# Mutating a minibinder against a cupin protein

The target is a cupin type-1 domain-containing protein from Orbiliaceae.

Target sequence: MSLALITLAPCGILPAHIHPRAANYVLSTKGSTRTYFYEENGAKMIENILTPNTMTIFPQAVLHTMFNEGCTEATLVSALSSEDPGTLTFANSLFELPIDLVSTTFGGDISSFRSRVPNLASNAIAGTRDCLARCRK

Starting binder: GKSPDELMEELVEKAAKKSGILFKMPDDPESQRRFWENVAKYVKKSKESGEDPEVFMRKFLLELVKNGLLKIIQ

Modelled complex:
């Protein structure tokens, strides 16, 4: 088992990823965090809102993401059911494939976006344009 | 068949995959203190058990539910 503290700035996003070798047990300790996960093709996307002291489970290897839609910091504790869970960040991994295959998958040339994908090394990123504008008031 | 604990573990896993599952800690400070004490104890014991870490985690969550330190709310 391994533990991590997750801090999401206002409007912060933990980008879509999986943990190949672990389930992810996530407890909200402050703020409100919207969570999404998708198990496999044909499965329903599951959406939950984690308010303080609520917890959910992302099953092993499901694609999941988290979003602090609020204007204050959110914090969570993540327990992973392995000391070596692994992390595969979706956007970075996708663009490591041959770019002509990726472009064909999207139905057009997206090669210029490869260099624009940030280093997502398990870090939260800034939120959506609308969220940031709403919280700037 | 399977033991009651094994059946409950399977039900929790199935619910998490089908509809998502939510748990809530108790609101009273004493139960919250006991929750965190149990977490610390189980983190330490998980390294000693030799059991599959996923099975260990699920048994831990169910023990918290059985002891009133965690409640399933969806």
């Amino acid at each position: 088992m391994s533990l991590a503290l997750i801090t999401l700035a206002p409007c912060g996003i933990l980008p879509a990823h999986i943990h190949p070798r672990a389930a992810n047990y996530v407890l909200s300790t402050k703020g409100s965090t919207r969570t999404y996960f998708y198990e496999e093709n044909g499965a329903k996307m599951i959406e939950n809102i984690l308010t303080p002291n609520t917890m959910t489970i992302f099953p092993q290897a499901v694609l999941h993401t988290m979003f602090n839609e609020g204007c204050t910091e959110a914090t969570l504790v993540s327990a992973l059911s392995s000391e070596d869970p692994g992390t595969l960040t979706f956007a970075n991994s996708l663009f490591e494939l041959p770019i002509d295959l990726v472009s064909t998958t999207f139905g057009g040339d997206i090669s210029s976006f490869r260099s624009r994908v940030p280093n997502l090394a398990s870090n939260a990123i800034a939120g959506t344009r609308d969220c940031l504008a709403r919280c700037r008031k | 068949g399977k033991s009651p604990d094994e059946l409950m573990e399977e039900l929790v896993e199935k619910a998490a995959k089908k509809s998502g599952i939510l748990f809530k800690m108790p609101d009273d400070p004493e139960s919250q203190r006991r929750f965190w004490e149990n977490v610390a104890k189980y983190v330490k014991k998980s390294k000693e058990s030799g059991e599959d870490p996923e099975v260990f985690m699920r048994k831990f969550l169910l023990e918290l539910v059985k002891n009133g330190l965690l409640k399933i709310i969806q």

Every structure and binding effect here is computed; none is measured.

## Trial 1

With S19T and W36Y, would the binder hold the target more firmly?

Prediction: No, less firmly. Originally, loop residue Ser19 grazes the target's Ile46, and Trp36 in helix 2 rests on its Leu27 and Val77. The variant has no reliable pose. Tyrosine may cover that hydrophobic patch less well, though either mutation could be responsible.

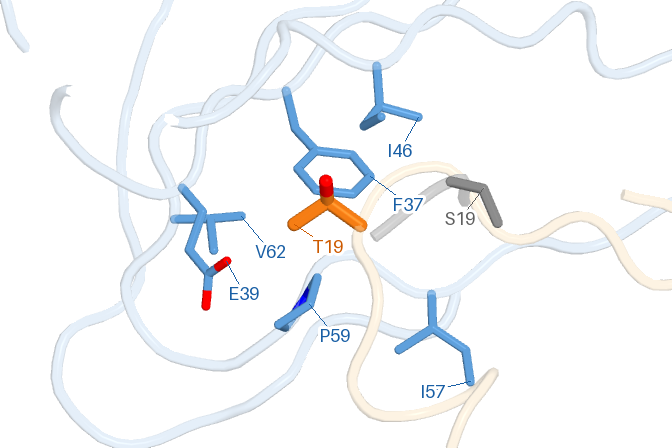
S19T near target Glu39 and Ile46, overlaid on the earlier pose, with the old side chain gray, the new orange and target residues blue. Here and below, any dashes link polar atoms that lie close in one sampled model; only those that persist from model to model count as bonds in the text.

## Trial 2

How does F23H with P53I rank against the best design so far?

Prediction: Far below it. Phe23, on the binder's strand, pairs backbones with target Met55 and lies against Met55 and Ile57; Pro53 in helix 3 brushes target Ser81. The variant cannot be placed confidently. Polar histidine plausibly suits those greasy neighbors poorly.

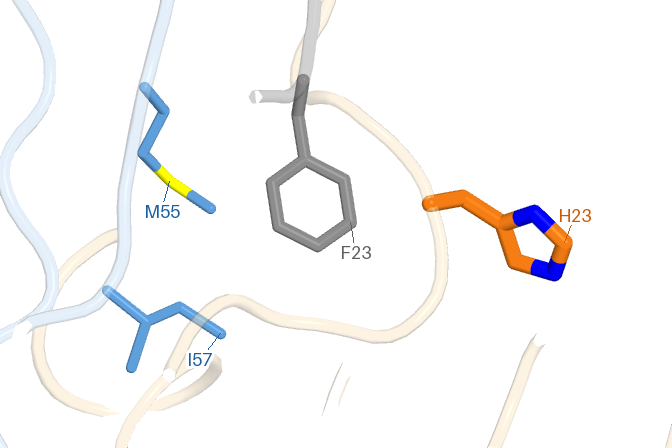
F23H beside target Met55 and Ile57, overlaid on the earlier pose.

## Trial 3

In which direction do K18L and I21F push binding?

Prediction: Downward. In the binder's loop, Lys18 skims target Ile46, while Ile21 meets target Ile57 and hydrogen-bonds through its backbone to Thr56. No dependable pose emerges, perhaps because a bulky ring disturbs that bond.

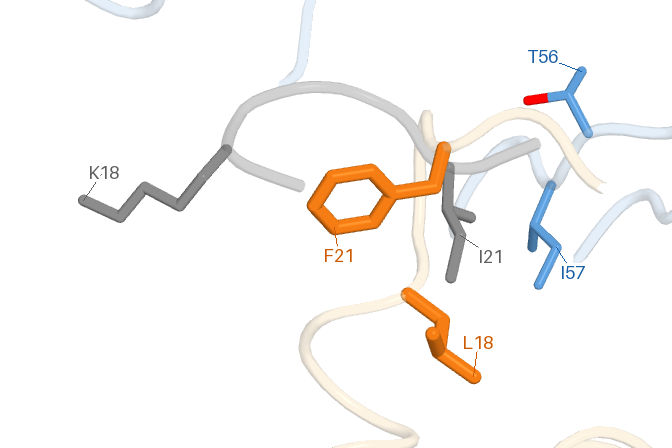
I21F and K18L, with target Thr56 and Ile57.

## Trial 4

Would L22K and F35L give a firmer grip?

Prediction: No, a much weaker one. The strand's Leu22 lies against target Asn48, and Phe35 in helix 2 against target Leu27. The variant's placement is uncertain. Adding a charge or losing the ring could each spoil nonpolar packing.

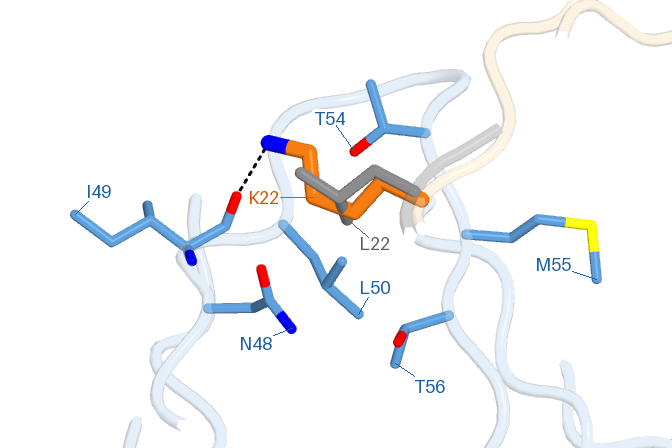
L22K near target Asn48, Leu50 and Thr56.

## Trial 5

Where do M8L and A16L place the binder against the best design so far?

Prediction: Above it, so both carry forward. These positions lie in helix 1. Neither residue at 8 steadily touches the target, and either residue at 16 only grazes its Ile57. Binder Gly20 gains a backbone hydrogen bond to target Asn48, so the benefit may be indirect, through a better-seated loop.

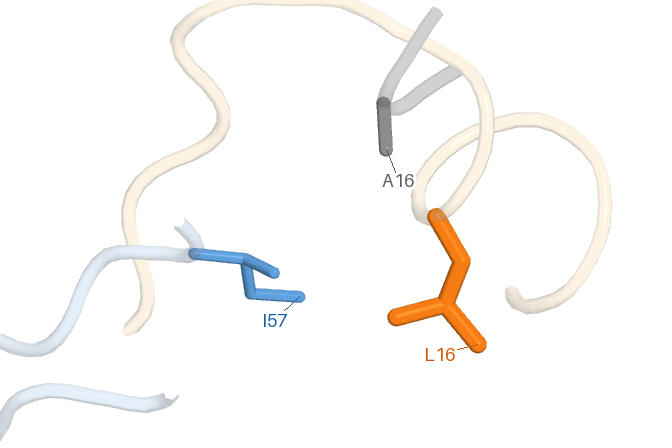
A16L near target Ile57, with the old binder overlaid on the new pose.

## Trial 6

Which way do L22M and V65L move binding?

Prediction: Upward, and both are kept. Met22 retains leucine's contact with target Asn48 and also reaches Leu50, plausibly thanks to its longer, flexible side chain. Position 65 in helix 3 still makes no lasting contact, but binder Phe60 now meets target Met1. Neither mutation can claim sole credit.

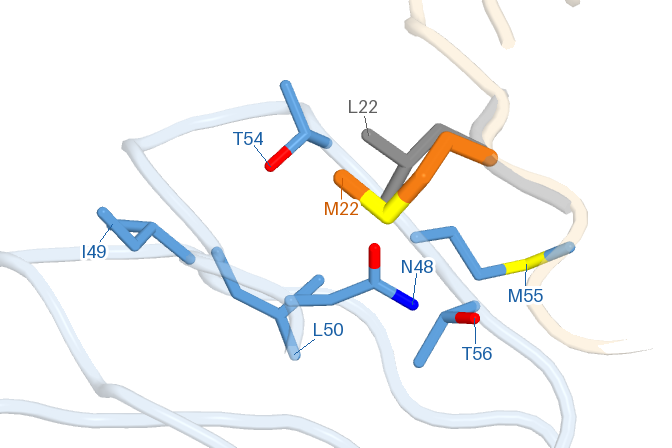
L22M with target Asn48, Leu50 and Thr56.

## Trial 7

Would V43Q and E54Q tighten the hold?

Prediction: No, it stays about the same, and neither is kept. In helix 2, Gln43 touches target Met1 and Leu3 as valine did. In helix 3, Gln54 preserves glutamate's hydrogen bond to target Ser81 and adds one to Gln60, without evident benefit.

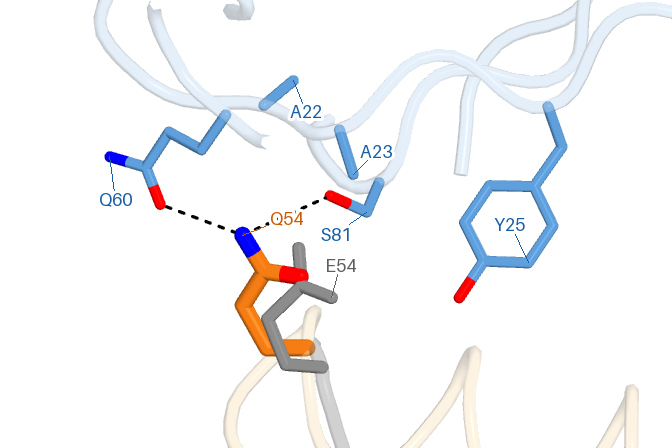
E54Q with target Tyr25, Gln60 and Ser81.

## Trial 8

How does F23Q with K47P compare with the best design so far?

Prediction: It ranks far lower. The binder gives up Phe23's ring against target Met55 and Ile57, and Lys47's salt bridge to target Glu83. No trustworthy pose remains. Glutamine is polar, and proline may distort helix 2, so both are suspects.

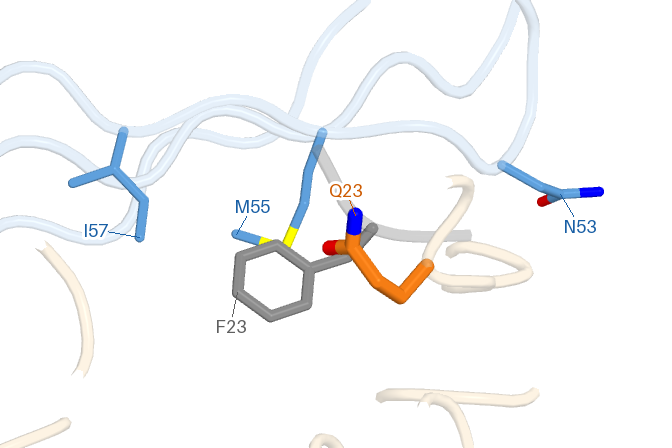
F23Q near target Asn53, Met55 and Ile57.

## Trial 9

In which direction do F35M and M57W shift binding?

Prediction: Sharply downward. Phe35 had covered target Leu27, and Met57 in helix 3 had nestled against target Met1, Tyr25 and Ser81. The variant finds no clear pose. Rigid tryptophan may not fit where methionine bends, and position 35 may need its ring.

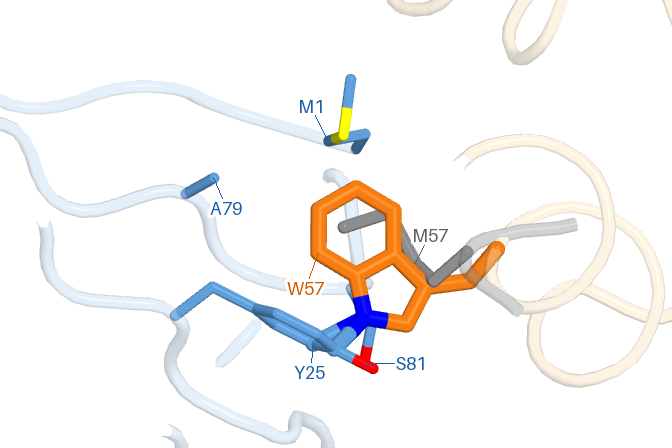
M57W among target Met1, Tyr25, Ala79 and Ser81.

## Trial 10

Would the binder hold on more firmly with K24Y and L61D?

Prediction: No, far less firmly. The strand's Lys24 had rested on target Thr54, while Leu61 in helix 3 lightly touched target Tyr25, Met55 and Ile57. The pose becomes unreliable. Burying aspartate's charge among those residues is probably costly, though Tyr24 may contribute.

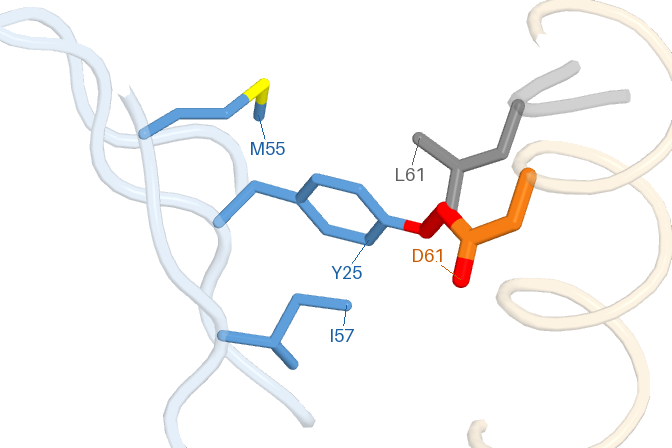
L61D near target Tyr25, Met55 and Ile57.

## Trial 11

Where does F35L with M57I rank against the best design so far?

Prediction: Far beneath it. The contacts of Phe35 with target Leu27, and of Met57 with target Met1, Tyr25 and Ser81, give way to an uncertain pose. Both replacements are hydrophobic, which suggests that shape matters at one or both sites.

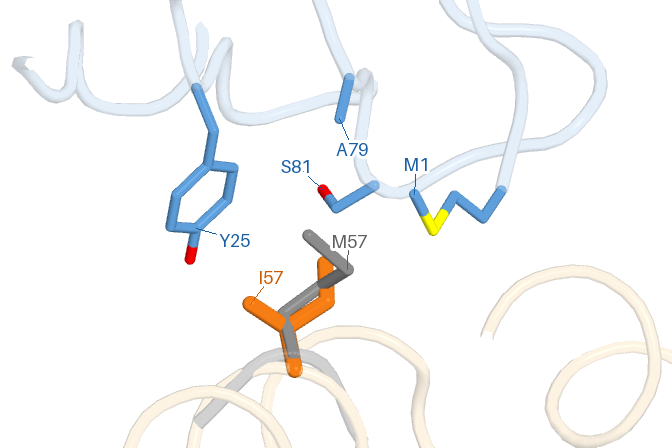
M57I among target Met1, Tyr25, Ala79 and Ser81.

## Trial 12

Which way do F23I and P53Q push binding?

Prediction: Steeply downward, with no convincing pose. Pro53 had only skimmed target Ser81, making Phe23 the likelier loss. Isoleucine is nonpolar but may not span target Met55 and Ile57 as a flat ring does.

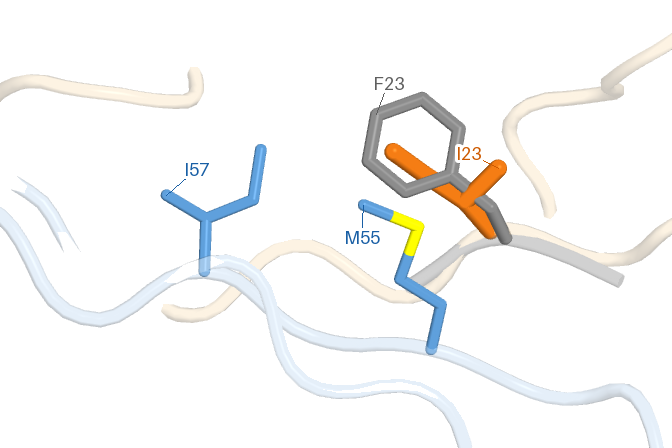
F23I beside target Met55 and Ile57.

## Trial 13

Would M25R and N38I strengthen the grip?

Prediction: Yes, and both carry forward. On the strand, Arg25 keeps methionine's backbone pairing and packing with target Asn53 and adds a hydrogen bond to it. Position 38 in helix 2 still lacks steady contact.

Binder Lys24 shifts from target Thr54 to Asn53, and binder Gln32 bonds to Asn53 too. Binder Ser46 gains a bond to target Glu83, while Glu54 loses its bond to target Ser81. The richer polar network may help, but neither mutation is isolated.

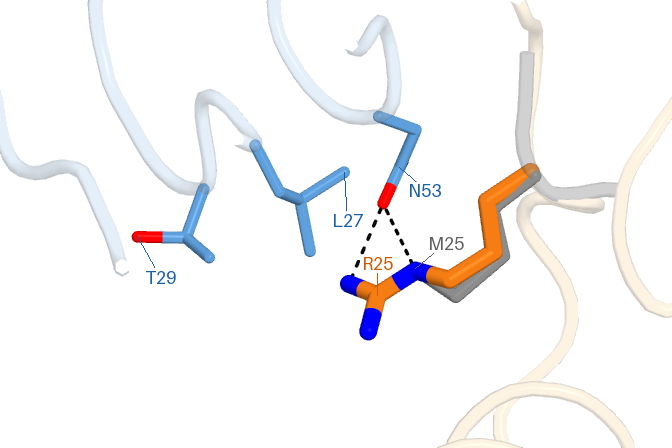
M25R near target Leu27, Thr29 and Asn53.

## Trial 14

How does R25Y with S46K rank against the best design so far?

Prediction: Far below it. Binder Tyr25 keeps the backbone pairing and reaches target Leu27, but Phe35 loses its contact there. The extra hydrogen bonds to target Asn53 from positions 25, 27 and 32 vanish.

In helix 2, Ser46 had touched target Met1 and hydrogen-bonded to its backbone and to Glu83; lysine merely leans on Glu83. New contacts from helix 3 to target Tyr25, Gln60 and Ser81 evidently do not compensate.

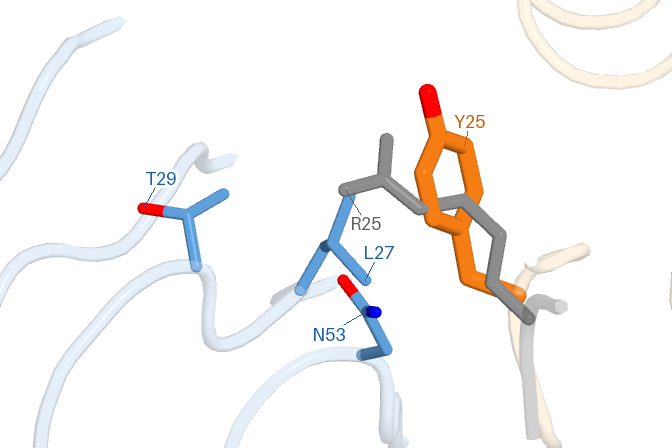
R25Y near target Leu27, Thr29 and Asn53.

## Trial 15

In which direction do V12I and R25M move binding?

Prediction: It stays about level, so neither is kept. Position 12 in helix 1 has no steady target contact either way. Binder Met25 keeps the backbone pairing and packing with target Asn53, but arginine's extra bond goes, as do the Lys24 and Gln32 contacts there. Binder Leu61 also leaves target Tyr25. Arginine thus looks dispensable, unless Ile12 offsets its loss.

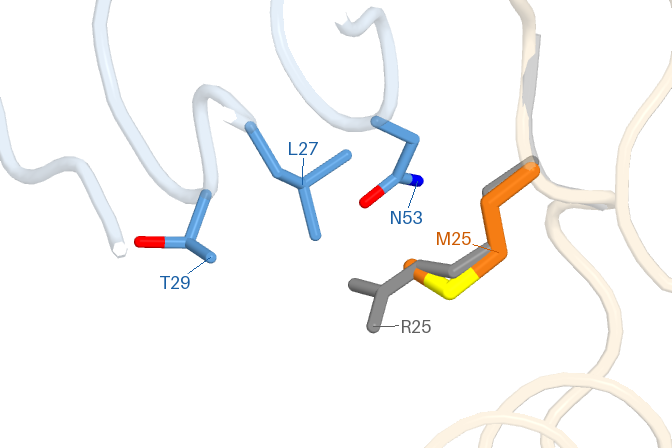
R25M near target Leu27, Thr29 and Asn53.

## Trial 16

Would F23Y and L61Y make the binder hold more firmly?

Prediction: No, much less firmly. Phe23 had sat on target Met55 and Ile57, and Leu61 on target Tyr25. The variant has no credible pose. An added hydroxyl at 23 or extra bulk at 61 may be too much for this hydrophobic surface.

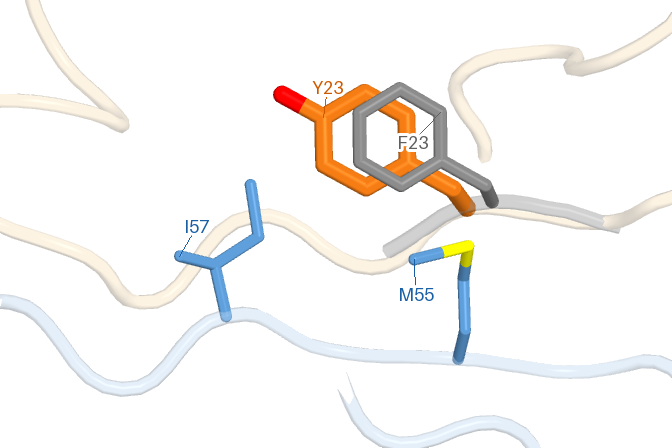
F23Y beside target Met55 and Ile57.

## The best design and what the target wants

The best design comes from trial 13 and carries M8L, A16L, L22M, M25R, N38I and V65L. It is predicted to bind far better than the start, with a confidently modelled interface.

Final binder: GKSPDELLEELVEKALKKSGIMFKRPDDPESQRRFWEIVAKYVKKSKESGEDPEVFMRKFLLELLKNGLLKIIQ

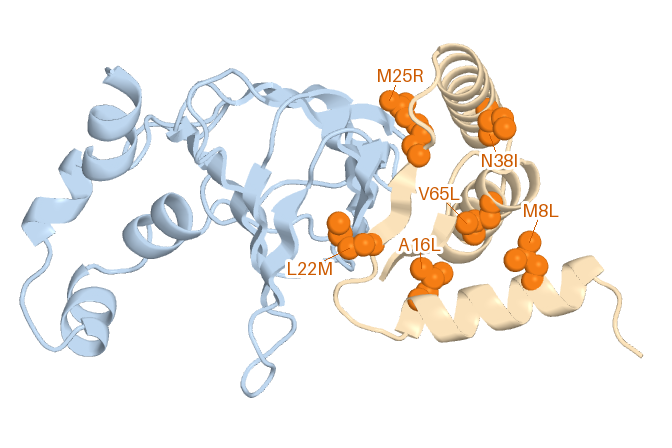
The final complex, with the target pale blue, the binder pale orange and mutated side chains as orange spheres.

The predictions favor a binder strand that pairs with the target's backbone at Met55 and Asn53. Along it, they favor flexible, nonpolar Met22 reaching target Leu50, Phe23 over target Met55 and Ile57, and arginine or methionine at 25. Just before the strand, Ile21 also meets target Ile57.

On the helices, they favor aromatic Phe35 and Trp36 over target Leu27, small polar Ser46 by target Met1 and Glu83, and aliphatic Met57 and Leu61 against target Tyr25. Larger hydrophobic residues at 16 and 65 accompany predicted gains despite little direct contact.

They argue against replacing Phe23, Phe35 or Met57, adding charge at 22 or 61, and putting proline in helix 2. Because every trial pairs mutations, these position-by-position preferences remain inferences.